# Mutating a helical minibinder against a gamma-glutamylcyclotransferase family protein

A tyrosine set in a glycine-rich loop is the most distinctive residue of this site on the target, a gamma-glutamylcyclotransferase family protein from Burkholderiaceae. An acidic stretch of helix precedes it, and nearby loops supply further aromatic and polar groups.

Target sequence: MKYVFVYGTLRAGETNDINLAADRHAIARPRHLGRTTVAGRLFDFGSYPGMVAEPAHARSTVVGDVYEIDDALLPVLDEIEQVYPGVDGLFVSRKVDIEVQGERVACLYYPVAPAAIAGRPEIASGDWVAYRRAR

Starting binder sequence: NRLSDEEGRRLHRRAEEAIASGDKEAIRRAARELLEMNRRYPDPEIEAQLQRTLDALRELIPPN

Backbone model:
């Protein structure tokens, strides 16, 4: 089992809803552990967001959901994010420690390379779903 | 084994045709061909075509 932090189109009700992605591949549905924030800045790429990480003490945060997932779902998420071995992509696979239900867990997530945010509007709230609904 | 010049030109042409068509499944297939070839026969021109093809796919099938 692995943990993932999803902050954009993978969130429940969004374009790439992680639960529907699991269903589509006949993989066990992720278990939702909670909504939280991570240190970071969120940017508008049009139909999807991208975040950059910030040091843990930074004031900027990104809202997302933590799921426990079956390992079989990892290749599916990498494909959605276009993360391929040896290929420089827009999104990269990284880990961040998140406190969930009083326990600190290493979560996989998909930030963008910092250079990719040039000229992109910042989402000050850090919350993609709230931002998308208000547009 | 190395990628022939003819096969390289074919891959570039197929990717550009897919992009021009706007057909997301054709673009996805072209991206997979480029991924496989770049893994077997690393080449800067194939890598550049792959990046262009993935950029086009992101416009049609949003990631993250």
């Amino acid at each position: 089992m692995k943990y993932v932090f999803v902050y954009g189109t993978l969130r429940a009700g969004e374009t790439n809803d992680i639960n529907l992605a699991a269903d589509r591949h006949a993989i066990a549905r992720p278990r939702h552990l909670g909504r939280t924030t991570v240190a970071g800045r969120l940017f508008d790429f049009g139909s999807y967001p991208g975040m950059v990480a910030e040091p843990a003490h930074a004031r900027s945060t990104v809202v997302g959901d933590v799921y426990e997932i079956d390992d079989a779902l990892l290749p599916v998420l990498d494909e959605i994010e276009q993360v391929y071995p040896g290929v420089d992509g827009l999104f990269v696979s990284r880990k961040v420690d998140i406190e969930v239900q009083g326990e600190r867990v290493a979560c996989l997530y998909y930030p963008v390379a910092p250079a990719a945010i040039a000229g992109r509007p910042e989402i000050a709230s850090g919350d993609w779903v709230a931002y998308r609904r208000a547009r | 084994n190395r990628l022939s010049d003819e096969e390289g030109r074919r891959l570039h042409r197929r990717a550009e045709e897919a992009i021009a068509s706007g057909d997301k499944e054709a673009i996805r297939r072209a991206a997979r061909e480029l991924l496989e070839m770049n893994r077997r026969y690393p080449d800067p021109e194939i890598e550049a075509q792959l990046q262009r093809t993935l950029d086009a796919l992101r416009e049609l099938i949003p990631p993250n």

The binder had 64 residues, arranged as three helices and a short C-terminal tail. Every structure and binding outcome below came from computation, and nothing was measured. Each variant was compared with its parent, the best design up to that point.

## Variant 1: A31L

Computed binding went down with A31L, in the binder's second helix. Neither the starting design nor the variant could be placed reliably on the target, so no contact explained the loss. The mutation was dropped.

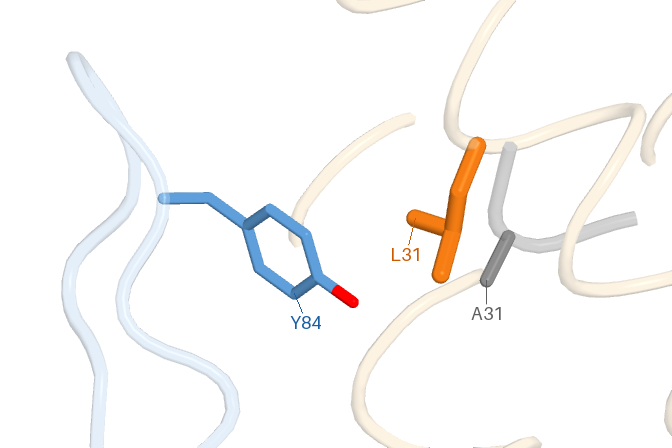
A31L is shown with target Y84, with the old side chain in gray, the new one in orange and the target residue in blue. Dashes in these pictures mark polar contacts in a single prediction; the text goes by what most predictions agree on, which may be fewer bonds.

## Variant 2: P63F

The tail mutation P63F made the design less likely to bind, by the model. Phenylalanine offered an aromatic ring in exchange for proline's backbone restraint, but the binding mode remained undefined.

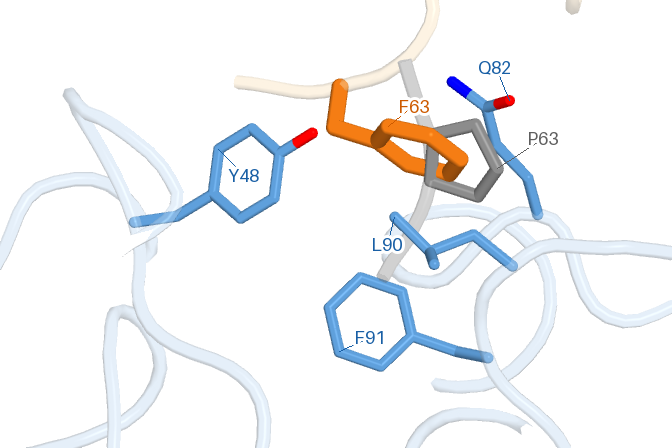
P63F is shown with target Y48, Q82, L90 and F91, with the old binder laid onto the new pose.

## Variant 3: Q51V, P62W and N64Y

With Q51V, P62W and N64Y, the binder was predicted to bind more weakly. The third helix lost a polar amide and the tail gained bulky aromatics. This extra nonpolar surface did not produce a convincing complex.

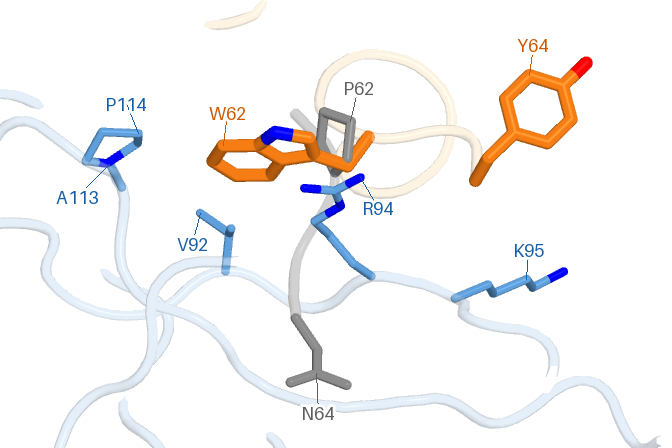
N64Y and P62W appear with target V92, R94, K95, A113 and P114, with the old binder superposed on the new pose.

## Variant 4: E47S, L54R and P62R

E47S, L54R and P62R together were expected to reduce affinity. They made the third helix and tail more positive and removed a hydrophobic side chain. Without a dependable placement, the cause of the decline stayed unknown.

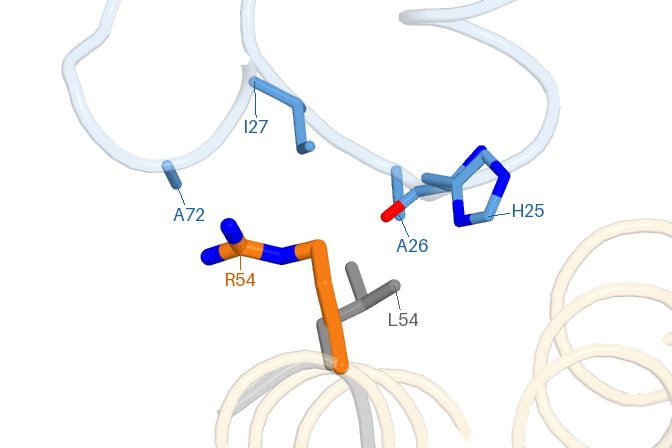
L54R is drawn with target H25, A26, I27 and A72, with the old binder overlaid on the new pose.

## Variant 5: L50W, L54Q and P62T

Combining L50W, L54Q and P62T lowered computed binding. Leucines a turn apart on the third helix became a large aromatic and a polar residue, while the tail lost a proline. Docking remained too uncertain to interpret.

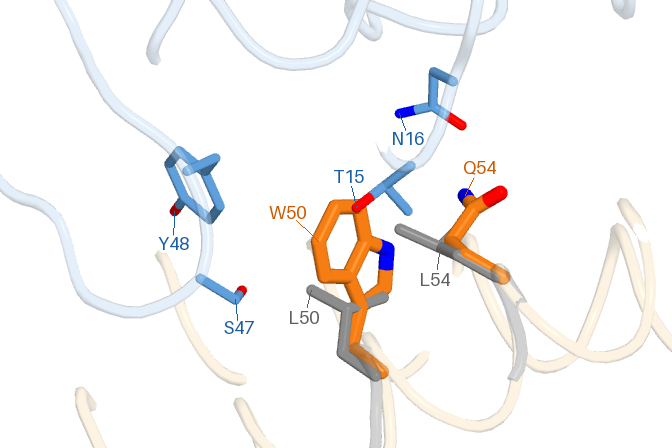
L54Q and L50W are shown with target T15, N16, S47 and Y48, with the old binder laid onto the new pose.

## Variant 6: N64V

N64V was predicted to weaken binding. Valine removed the terminal side chain's ability to donate and accept hydrogen bonds. That may have mattered, although neither design gave trustworthy contacts to compare.

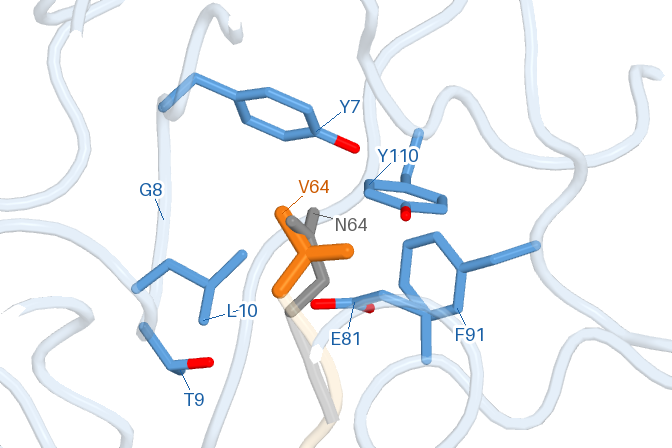
N64V appears with target Y7, G8, T9, L10, E81, F91 and Y110.

## Variant 7: P63S

By the model, P63S left the binder less likely to bind, and its position on the target was still unresolved. Both a large aromatic and a small polar replacement had now fared worse than proline, suggesting that backbone restraint was useful here.

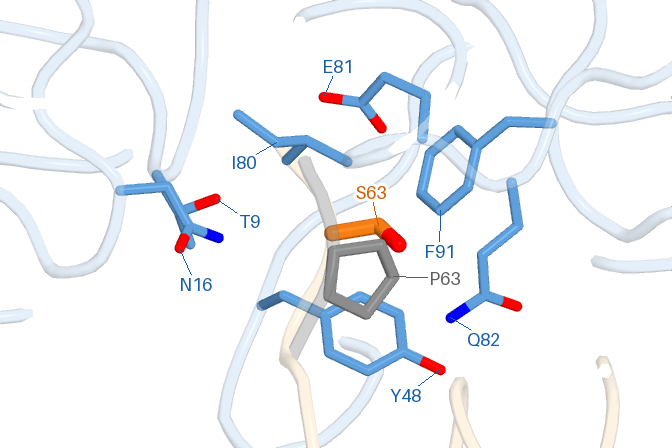
P63S is drawn with target residues including T9, N16, Y48 and F91.

## Variant 8: L54H, L57I and P62L

Computed binding fell with L54H, L57I and P62L. The third helix gained a polar ring and a beta-branched residue, and the tail lost some rigidity. No reliable interface emerged to explain the result, and the starting design remained the parent.

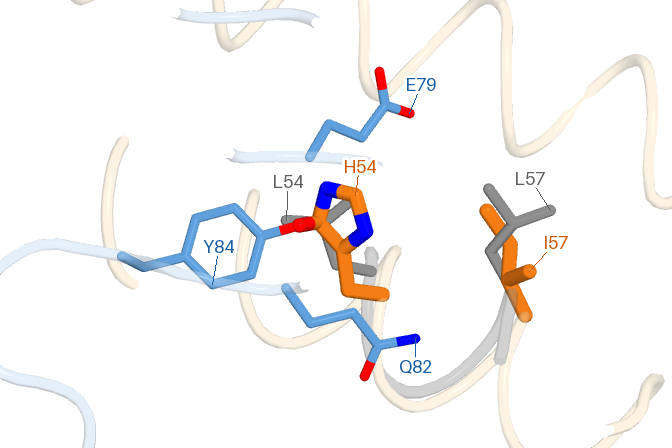
L54H and L57I appear with target E79, Q82 and Y84, with the old binder superposed on the new pose.

## Variant 9: L50I

L50I raised computed binding and was carried forward. The binder now took up a defined position, in which I50 on the third helix grazed target V87 and binder L54 rested against target Q82 and Y84.

So light a contact hardly accounted for the gain. Isoleucine has the same size as leucine but branches closer to the backbone, so it may have adjusted how the helices fitted together.

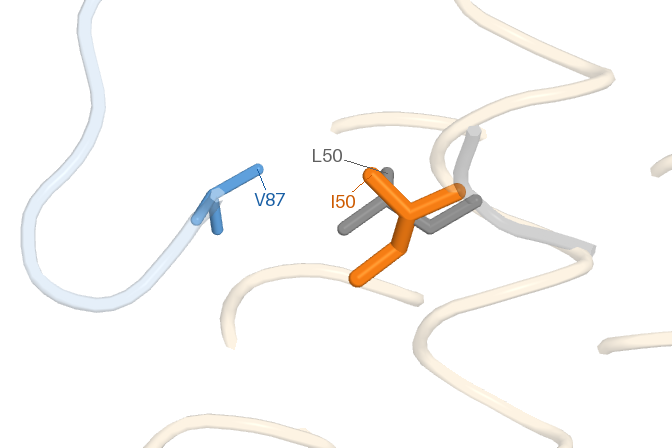
L50I is shown with target V87.

## Variant 10: L54M

The L54M variant was predicted to bind far more weakly and was set aside. In the parent, L54 lay against target Q82 and Y84, whereas with methionine the complex lost its defined arrangement. Methionine is also hydrophobic but is longer and more flexible, and it may have lacked support from its neighbors in this particular parent.

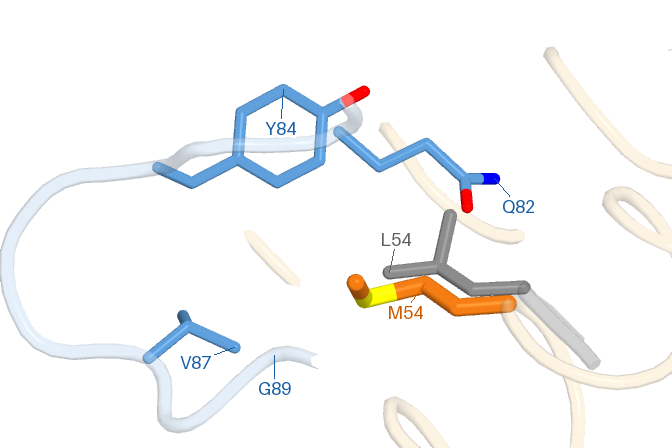
L54M is drawn with target Q82, Y84, V87 and G89.

## Variant 11: N38H

N38H, on the second helix, was expected to enhance affinity, and this variant became the parent. Asparagine had made no persistent contact, while histidine just reached target G86 and V87. Its larger ring may have covered a little more of that loop, although the contact was marginal.

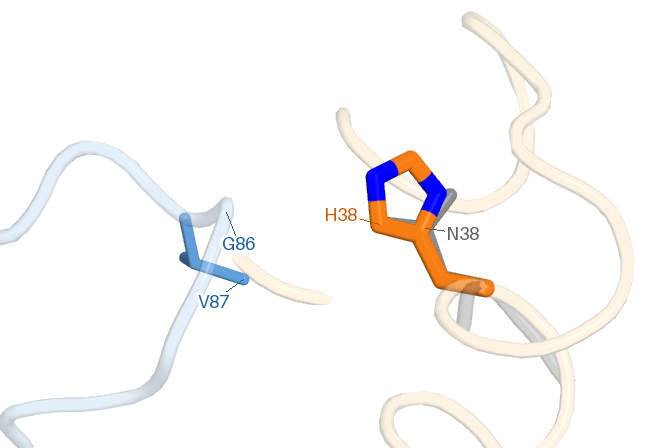
N38H appears with target G86 and V87.

## Variant 12: A31L, R39S and L54M

With A31L, R39S and L54M, the binder was predicted to bind more tightly, and all three were kept. L31 reached target Y84, which alanine had not engaged. M54 retained leucine's contacts with target Q82 and Y84, extended to V87, and formed a hydrogen bond from its backbone to Q82. Binder position 39 stayed off the interface.

A31L and L54M had each lowered computed binding alone, in earlier parents. Together they may have formed a hydrophobic surface around target Y84 that neither could complete separately. However, S39 or the previously acquired H38 could also have made the difference, so no single mutation could be credited.

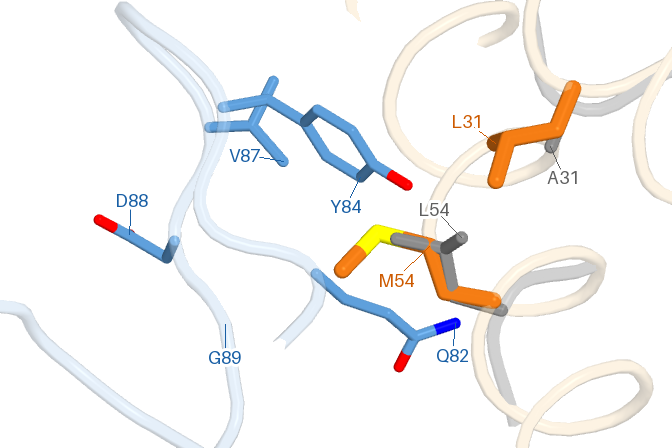
L54M and A31L are shown with target Q82, Y84, V87, D88 and G89.

## Variant 13: R28M, L35I and R58P

Computed binding dropped sharply with R28M, L35I and R58P, so the parent was retained. There, R28 had brushed target E79, L35 had leaned on target Y84, and R58 had hydrogen bonded to target Q82 while lying against L90. The variant had no reliable placement.

Proline was a plausible cause, since it removes arginine's long polar side chain and tends to break helices, but its effect was not isolated.

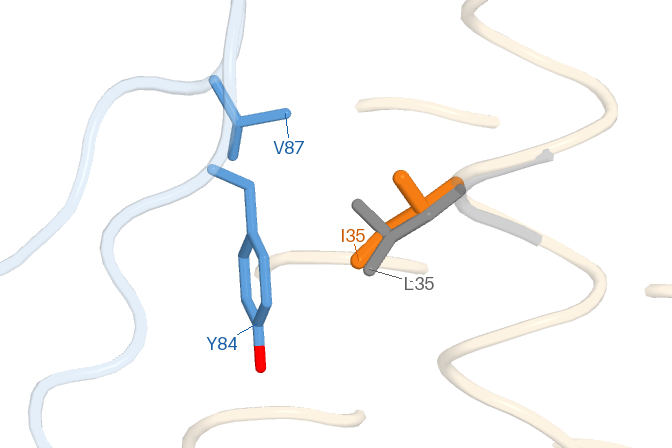
L35I is drawn with target Y84 and V87, with the variant laid onto the parent's pose.

## Variant 14: M54Y, R58H and N64M

M54Y, R58H and N64M made binding much less likely, by the model, and were discarded. The parent's N64 had nestled against target Y7, E81 and F91. Its side chain hydrogen bonded to Y7 and the backbone of P49, while its own backbone bonded to T9 and E81.

The variant no longer docked convincingly. Methionine could not reproduce the amide's hydrogen bonds, histidine may have been too short to replace R58 at target Q82 and L90, and tyrosine may have crowded the space beside target Q82, Y84 and V87. Any of these could have contributed.

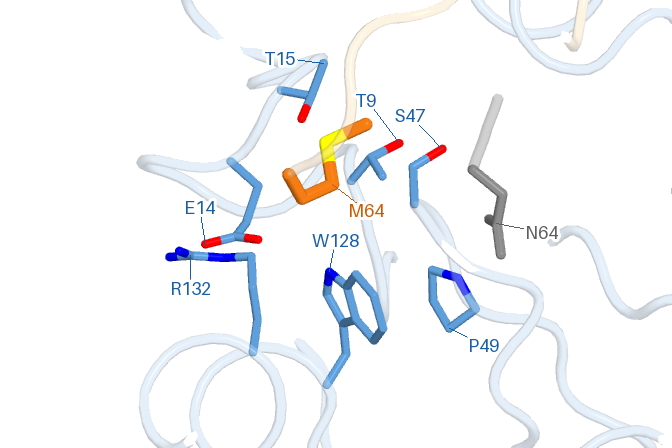
N64M appears with target residues including T9, E14, S47 and P49, with the variant overlaid on the parent's pose.

## Variant 15: I27T, L35V and D55A

Computed binding went up with I27T, L35V and D55A, giving a new parent. V35 maintained leucine's contact with target Y84, so a smaller aliphatic side chain sufficed there. Binder positions 27 and 55 had no lasting target contact before or after.

Elsewhere, the unchanged binder residue R32 gained a salt bridge with target E79. The mutations may have let the second helix settle differently against the target's acidic helix, although their separate roles were unresolved.

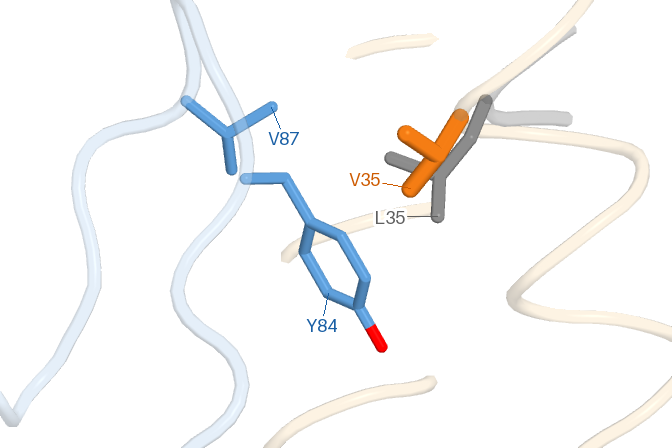
L35V is shown with target Y84 and V87.

## Variant 16: E36A

E36A left computed binding essentially unchanged and was not kept. Neither glutamate nor alanine at this second-helix position engaged the target, which suggested that the charge was dispensable.

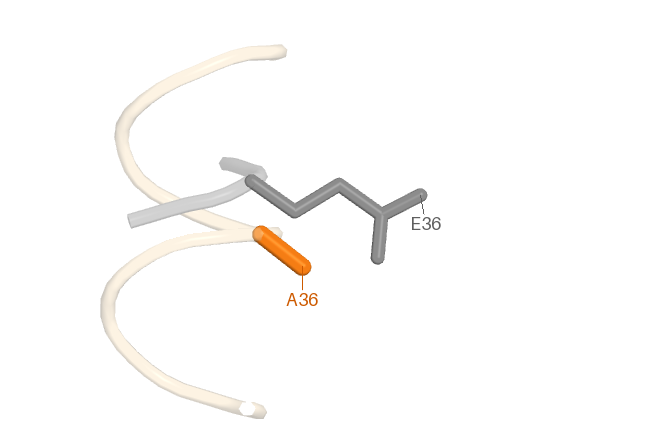
E36A is shown with no target residue near enough to draw.

## Variant 17: D5E, R14K and R40K

The variant carrying D5E, R14K and R40K was predicted to bind about as tightly as the parent, which was retained. All three mutations preserved charge and lay outside the interface, on the first and second helices. Binder M54 lost its contact with target Y84 at no evident cost.

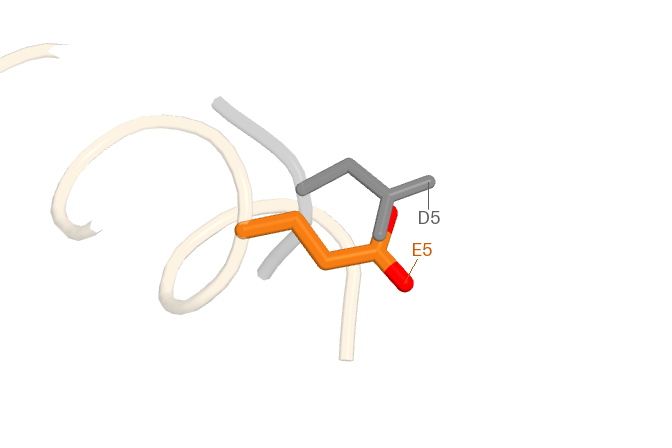
D5E appears with no target residue within drawing distance.

## Variant 18: L31P, I50N and M54A

L31P, I50N and M54A were expected to reduce affinity greatly and were rejected. In the parent, L31 had met target Y84, I50 had skimmed V87, and M54 had contacted Q82, Y84 and V87. The variant had no well-defined binding mode.

The mutations stripped hydrophobic surface from the face directed at this loop and put a proline inside the second helix. Lost packing, a distorted helix or both could explain the decline.

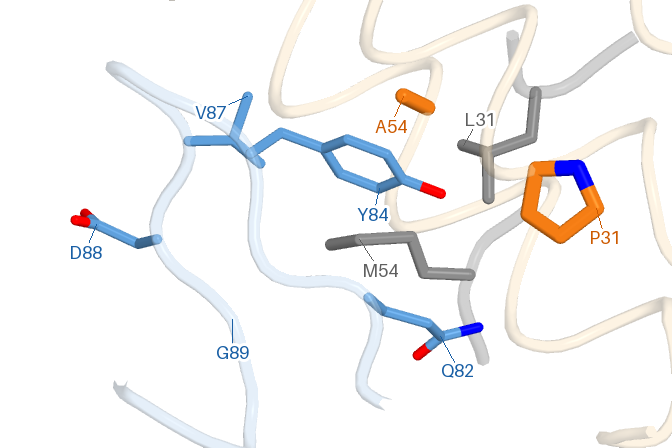
M54A and L31P are drawn with target Q82, Y84, V87, D88 and G89, with the variant laid onto the parent's pose.

## Variant 19: R14K, E25D and I61D

R14K, E25D and I61D made the design more likely to bind, by the model, and were adopted. In the tail, D61 gave up isoleucine's faint contact with target N16, and none of the new side chains engaged the target steadily.

The new contacts arose at target E79, where binder R28 gained a hydrogen bond to the backbone and binder R32 added close packing. The benefit therefore appeared indirect, and the contacts did not reveal which mutation produced it.

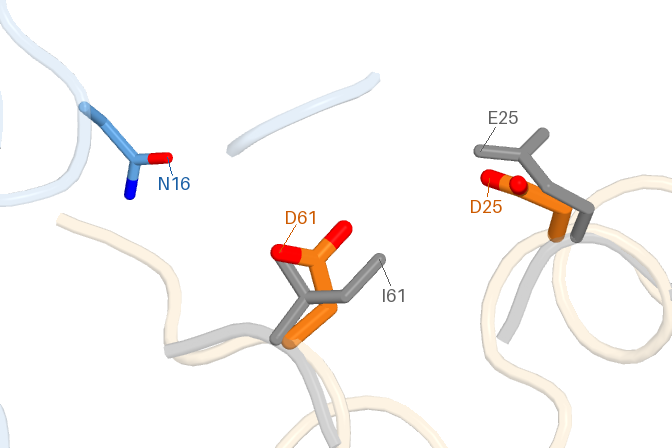
I61D and E25D are shown with target N16.

## The final design and what this target wants

Variant 19 was the best design overall and was predicted to bind far more tightly than the start, with a confidently modelled interface. It carried R14K, E25D, I27T, A31L, L35V, N38H, R39S, L50I, L54M, D55A and I61D.

Final binder sequence: NRLSDEEGRRLHRKAEEAIASGDKDATRRALRELVEMHSRYPDPEIEAQIQRTMAALRELDPPN

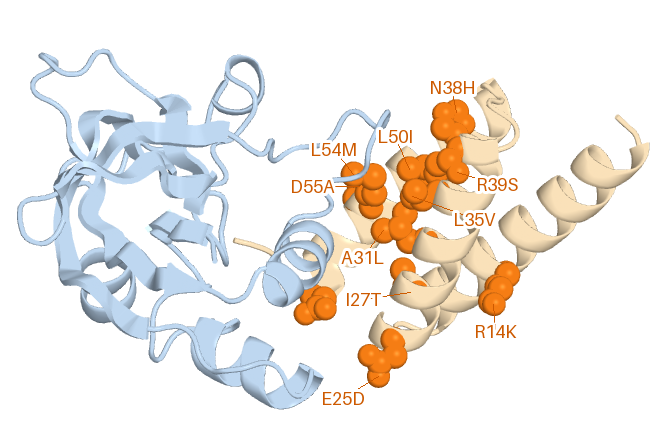
The final complex is shown with the target in pale blue, the binder in pale orange and the side chains that differ from the start as orange spheres.

The predictions favored moderately sized hydrophobic side chains around the target's Y84 loop. Binder L31 and V35 met the tyrosine, while M54 lay against target Q82 and V87. L31 and M54 were favored only in combination with other mutations, so they should be judged alongside their neighbors. Isoleucine at binder position 50 and histidine at 38 each improved computed binding as single mutations, despite making little direct contact.

Beside this patch, the models favored long polar side chains. Binder R28 and R32 engaged target E79, R58 hydrogen bonded to target Q82 and lay along Y48 and L90, and Q51 bonded to the backbone of target D88. Binder E47 sat near the like charge of D88, a possible repulsion that was never tested alone.

In the tail, the predictions favored the original prolines followed by a small amide. Binder P62 rested on target S47 and P63 on Y48 and F91, with their backbones bonding to N16 and T9, respectively. Binder N64 was hydrogen bonded to target Y7, T9, P49 and E81.

Every variant that altered binder positions 62 to 64 had lower computed binding. The predictions also disfavored variants with proline in a contacting helix, or with a charged, polar, aromatic or very small residue at position 54, although those changes always came with other mutations.